A lone tryptophan, set in a helix, stands out at a site built mostly from strands and loops. The site belongs to the target, a gamma-butyrobetaine hydroxylase-like N-terminal domain-containing protein from Planctomycetia.

Target sequence: MTPADIQADRPNRTLKIEWSDGQTGSVDFWSLRVSCRCARCISEHTDERILNPDDVPRDVSIDSMELVGGYAIKIRWTDGHDTGLYTWEHLREATIAG

Starting binder, a 122-residue nanobody: QVQLVESGGGLVQPGGSLRLSCAASGRTSRRRLIAEEAWFRQAPGQGLEAVATINNLDGNTYYADSVKGRFTISRDNSKNTLYLQMNSLRAEDTAVYYCAAESFTSEGYNYWGQGTLVTVSS

The two are predicted to dock like this:
Amino acid sequence: MTPADIQADRPNRTLKIEWSDGQTGSVDFWSLRVSCRCARCISEHTDERILNPDDVPRDVSIDSMELVGGYAIKIRWTDGHDTGLYTWEHLREATIAG
Amino acid sequence: QVQLVESGGGLVQPGGSLRLSCAASGRTSRRRLIAEEAWFRQAPGQGLEAVATINNLDGNTYYADSVKGRFTISRDNSKNTLYLQMNSLRAEDTAVYYCAAESFTSEGYNYWGQGTLVTVSS
């Protein structure tokens, strides 16, 4: 499942995605940021979360997004975190209930 | 399938202005399958240079140092049209200008227009 549209809605602090099957969904920036699966946020050795969600500002926003290889976006966050790679699978789970 | 058609090229004097347009067609009712759009140019004897980009995901723009402050990229979603406003033109801006687009499923720019010639000459 691939995106047909991705939009950062900064005033509402949500990422909105329309998917190729016609479904639409959204996820708030803070929730997406704390769900980061990069090696700085989740231990490669124990699979435990390294990131403390309380260290992420509730008003965190997106500075920029970059397409990666047709399967993901890389997000630079306003808290300085820029190692997060968000695959279409991850984004589908985050934006579509179920 | 997205098809890109440029217009607005031509002959202009140094210091003049020109606006390039790039109409996108072939879209469905979903409005857009395009994640990023750009203007590139190629001057005689030179490689292809990225002039300006607009990222539809976050709204951010980028400009080459050689055009920053003089060129403006913009998009009219209602018309599915990308623009490049070129002000304070110089002889060095003479080139074939191409619009290009990247879909969410491609690596790199996979849609290109045919190019439009801009000549800046007294």

Numbering is sequential along each chain and follows no antibody scheme. All edits are in the binder's recognition loops, CDR1 to CDR3. Every structure here, and every gain, loss or tie, is computed rather than measured.

## Mutant 1

Problem: What does p.Ala35Val do to binding?

Solution: It weakens predicted binding. Neither this CDR1 mutant nor the starting design can be placed reliably on the target, so contacts offer no explanation. The starting design remains the current lead.

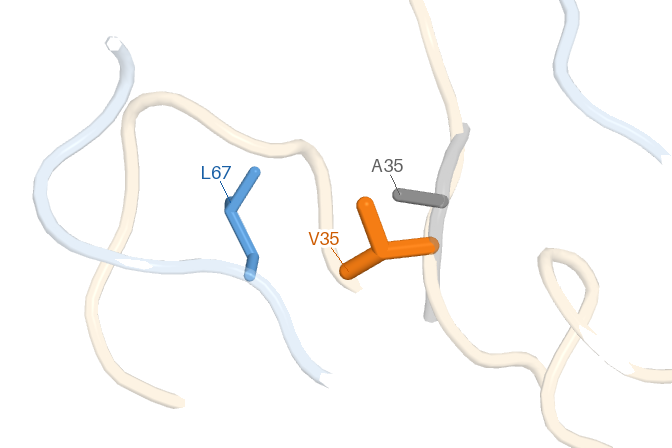
Edit p.Ala35Val, with the old side chain gray, the new one orange and target Leu67 blue. Dashes in these pictures mark polar contacts in a single prediction; the text goes by what most predictions agree on, which may be fewer bonds.

## Mutant 2

Problem: How would you rate p.Asp58Pro?

Solution: Harmful, the prediction says. Proline restricts the backbone and could distort CDR2, but without a dependable pose that is only a guess.

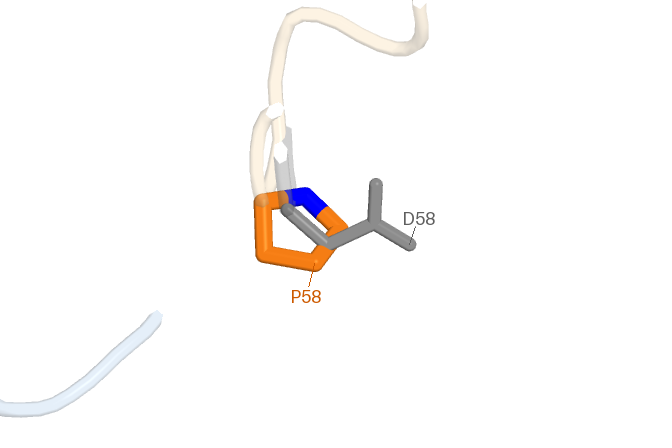
Edit p.Asp58Pro, with the old binder laid onto the new pose.

## Mutant 3

Problem: Does p.Glu102Gln make the nanobody bind better?

Solution: Yes, predicted binding goes up. A credible pose emerges, with Gln102 of CDR3 against target Leu67. A neutral amide is probably easier to bury beside leucine than a charged carboxylate. This becomes the current lead.

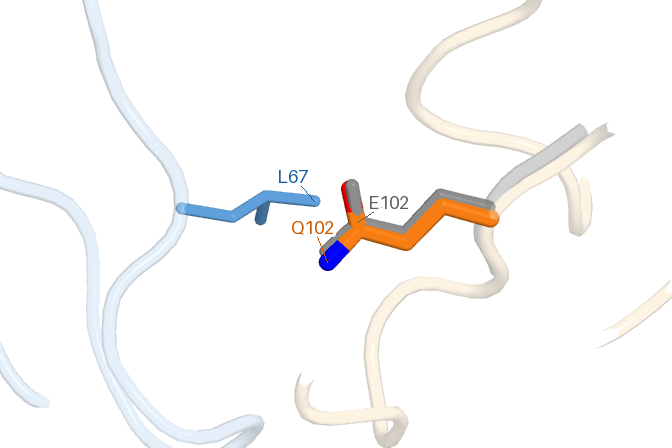
Edit p.Glu102Gln beside target Leu67.

## Mutant 4

Problem: What do p.Leu33Arg and p.Leu57Val together do to binding?

Solution: They weaken it in the model. Binder residue 33 still touches target Ala4, but their backbone hydrogen bond is gone. Val57, like leucine, meets target Ile6 and Met65 and bonds to the Ala8 backbone. Either the lost bond or the shorter side chain could be responsible.

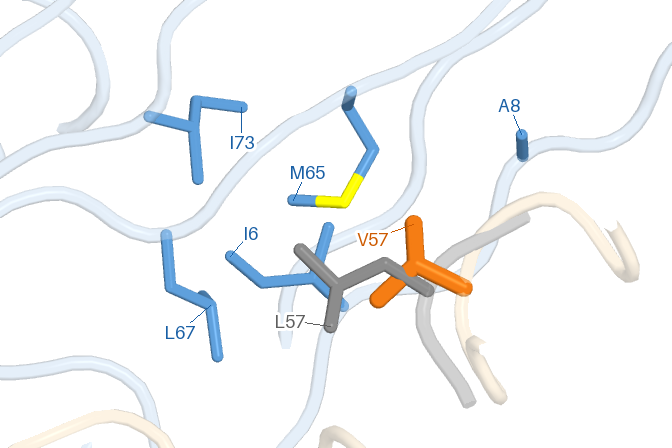
Edit p.Leu57Val among target Ile6, Ala8, Met65, Leu67 and Ile73.

## Mutant 5

Problem: How does p.Arg32Ser rate?

Solution: Harmful, by prediction. Arg32 in CDR1 lies against target Asp5 and forms a salt bridge with target Glu18. Serine offers only a backbone hydrogen bond with Asp5, which suggests that this acidic patch prefers a long, positive side chain.

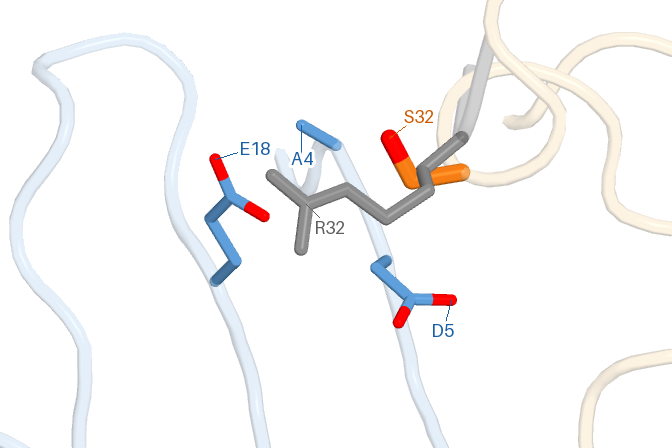
Edit p.Arg32Ser near target Ala4, Asp5 and Glu18.

## Mutant 6

Problem: Does p.Leu57Ser improve binding?

Solution: No, it is predicted to bind far worse, and the pose becomes uncertain. Small, polar serine probably cannot replace leucine's hydrophobic contact with target Ile6 and Met65.

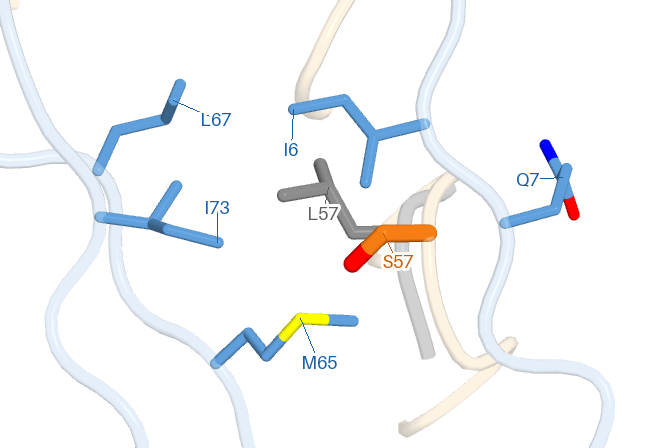
Edit p.Leu57Ser laid onto the earlier pose, near target Ile6, Met65, Leu67 and Ile73.

## Mutant 7

Problem: What does p.Ser106Ala do to binding?

Solution: Nothing notable; predicted binding holds steady. The serine grazes target Gly70, and alanine grazes Gly69 as well, so the hydroxyl seems dispensable. The edit is not kept.

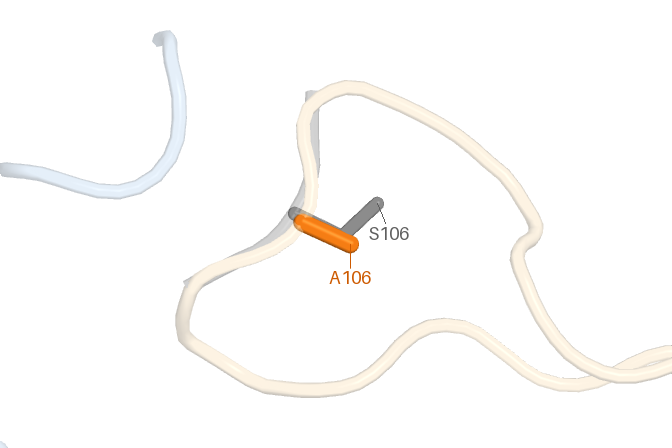
A close view of p.Ser106Ala.

## Mutant 8

Problem: How would you rate p.Asn56His with p.Glu107Val?

Solution: Beneficial, as computed. The binder's Asn56 makes a backbone hydrogen bond to target Gln7, whereas His56 only brushes Ile6 and Gln7. Residue 107 stays against target Gly69. Elsewhere, binder Arg31 gains a salt bridge with target Asp5, which may help, though neither edit can be credited alone. Both enter the current lead.

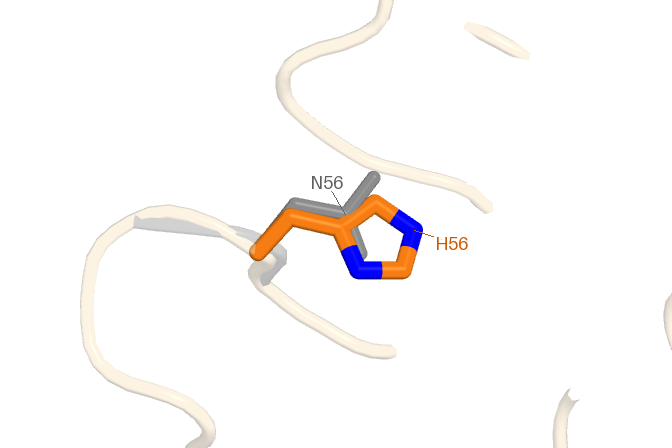
A close view of p.Asn56His.

## Mutant 9

Problem: Does p.Arg31Asp make the nanobody bind better?

Solution: No, modelled binding falls sharply, and no reliable pose remains. The edit replaces the positive partner of target Asp5 with a negative one, plausibly turning attraction into repulsion.

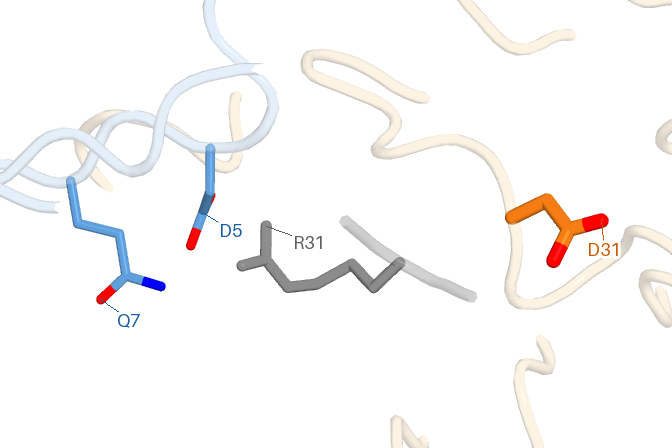
Edit p.Arg31Asp laid onto the earlier pose, near target Asp5 and Gln7.

## Mutant 10

Problem: What does p.Leu57Met do to binding?

Solution: It greatly strengthens predicted binding. Methionine keeps leucine's contacts with target Ile6, Met65 and the Ala8 backbone, and also reaches Leu67 and Ile73. Its longer, flexible chain appears to fill this hydrophobic pocket better. The gain comes even though binder Arg31 loses its salt bridge. This becomes the current lead.

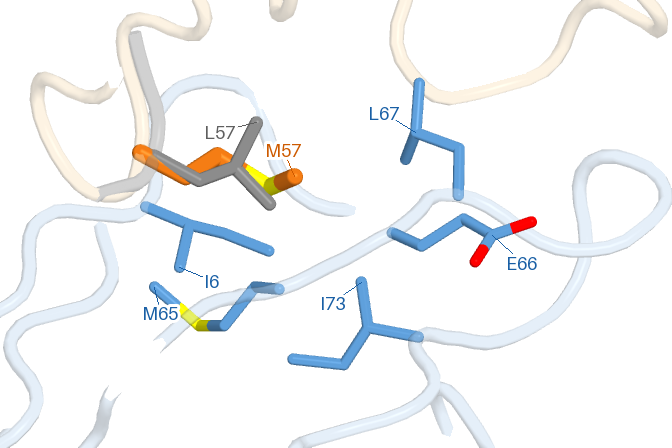
Edit p.Leu57Met among target Ile6, Met65, Leu67 and Ile73.

## Mutant 11

Problem: How does p.Asp58Leu rate?

Solution: Harmful, according to the model. Asp58 in CDR2 rests on target Ser64 and hydrogen-bonds to Arg10 and the Met65 backbone. Leucine touches target Ala8, Arg10, Ile62, Ser64 and Met65 but makes neither bond, and binder Asn60 loses its bond to the target's Asp63 backbone. Broader packing and a restored salt bridge from binder Arg31 apparently cannot replace this polar network.

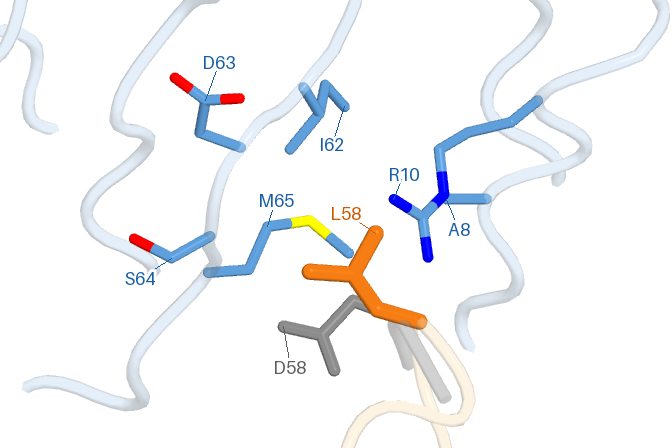
Edit p.Asp58Leu near target Ala8, Arg10 and Ile62 through Met65.

## Mutant 12

Problem: Do p.His56Ile and p.Phe104Tyr together improve binding?

Solution: No, predicted binding is far worse, with no trustworthy pose. In the current lead, the His56 backbone bonds to target Gln7, and Phe104 lies across target Pro3 through Ile6. Tyrosine's hydroxyl may be hard to bury there, or branched isoleucine may strain CDR2; the two effects cannot be separated.

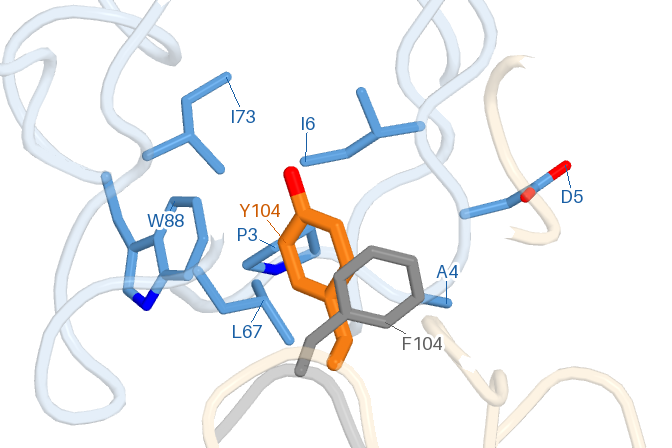
Edit p.Phe104Tyr laid onto the earlier pose, near target Pro3 through Ile6, Leu67, Ile73 and Trp88.

## Mutant 13

Problem: What do p.Glu36Tyr and p.Val107Asp do to binding?

Solution: Very little, by prediction. Binder Glu36 has no lasting partner on the target, while Tyr36 leans on target Leu67 and bonds to its backbone. Residue 107 keeps target Gly69. However, binder Arg32, Leu33 and His56 lose their polar links to target Glu18, Ala4 and Gln7, respectively. Gains and losses may cancel, and neither edit is kept.

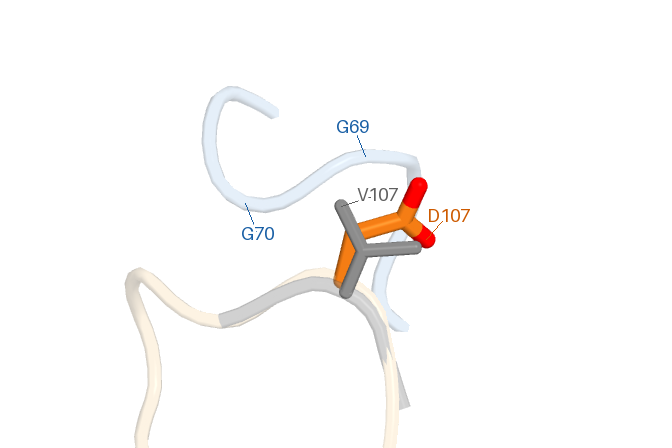
Edit p.Val107Asp beside target Gly69 and Gly70.

## Mutant 14

Problem: How would you rate p.Val107Asp alone?

Solution: Neutral, as modelled. Aspartate sits on target Gly69 just as valine does. Since an acid is tolerated here, charge removal alone is unlikely to explain mutant 8. The current lead stands.

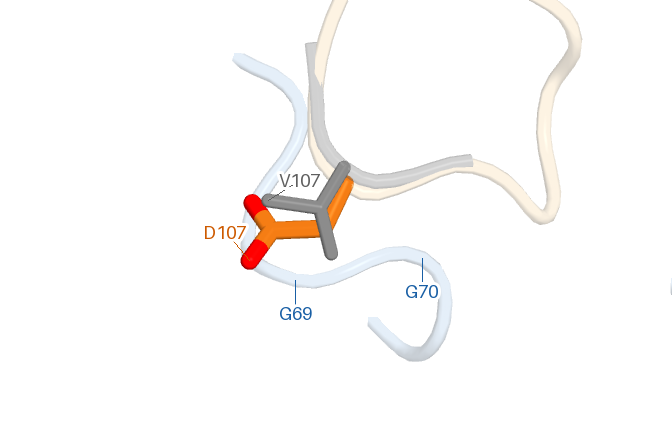
Edit p.Val107Asp with target Gly69 and Gly70.

## Mutant 15

Problem: Does p.Ser106Ala improve binding in the current lead, which now carries His56, Met57 and Val107?

Solution: No, predicted binding stays about the same. Either side chain only skims target Gly70, and serine is retained.

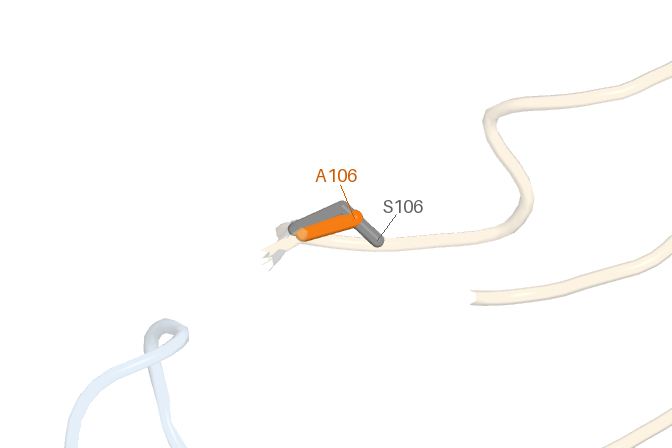
The binder around p.Ser106Ala.

## Mutant 16

Problem: What does p.Val107Ile do to binding?

Solution: Nothing notable; computed binding holds steady. Both residues meet target Gly69, and the extra carbon finds no new partner. Valine stays.

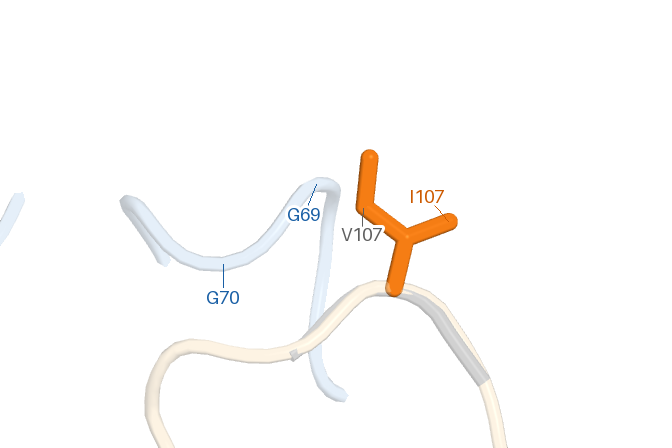
Edit p.Val107Ile beside target Gly69 and Gly70.

## Mutant 17

Problem: How does p.Leu33Phe with p.His56Asn rate?

Solution: Neutral, the prediction says. The binder keeps its hydrogen bonds to target Ala4 and Gln7. Phe33 still touches Ala4 and adds target Ser20, while binder Phe104 reaches target Trp88. The extra contacts bring no evident benefit, and neither edit is kept.

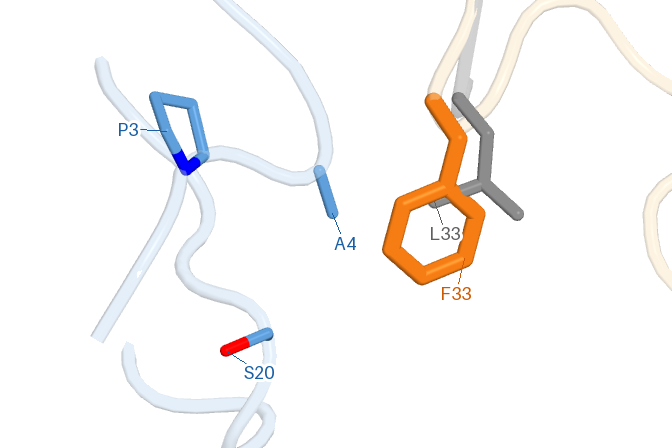
Edit p.Leu33Phe near target Pro3, Ala4 and Ser20.

## What this target wants

The best design is mutant 10, which carries p.Asn56His, p.Leu57Met, p.Glu102Gln and p.Glu107Val and is predicted to bind far better than the start.

Its sequence: QVQLVESGGGLVQPGGSLRLSCAASGRTSRRRLIAEEAWFRQAPGQGLEAVATINHMDGNTYYADSVKGRFTISRDNSKNTLYLQMNSLRAEDTAVYYCAAQSFTSVGYNYWGQGTLVTVSS

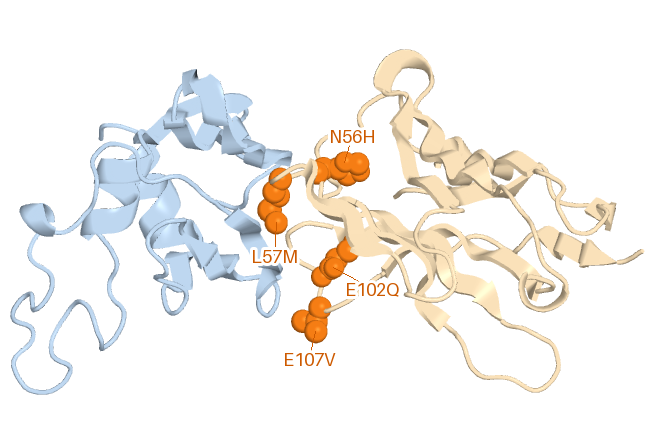
The final complex, with the target pale blue, the binder pale orange and side chains that differ from the start as orange spheres.

The predictions favor a hydrophobic center held in place by polar contacts. Binder position 57 does best with long, flexible methionine, which reaches target Ile6, Met65, Leu67 and Ile73. Beside target Leu67, neutral glutamine is preferred to glutamate at binder position 102, and small alanine to valine at 35, though the latter is tested only in the starting design. Binder Phe104 covers target Pro3 through Ile6.

Around that center, the predictions favor the binder's positive Arg32 facing target Glu18, and the hydrogen bonds of its Asp58 over added hydrophobic bulk. The backbones of binder residues 33, 56 and 57 fasten onto the target strand running from Ala4 to Ala8. Binder positions 106 and 107, by the target's glycine loop, tolerate every single edit tried.

The changes to avoid, on these predictions, are serine at 57 or 32, an acid at 31, and leucine or proline at 58. The pairs Arg33 with Val57 and Ile56 with Tyr104 are also disfavored, although the share of each edit is unknown.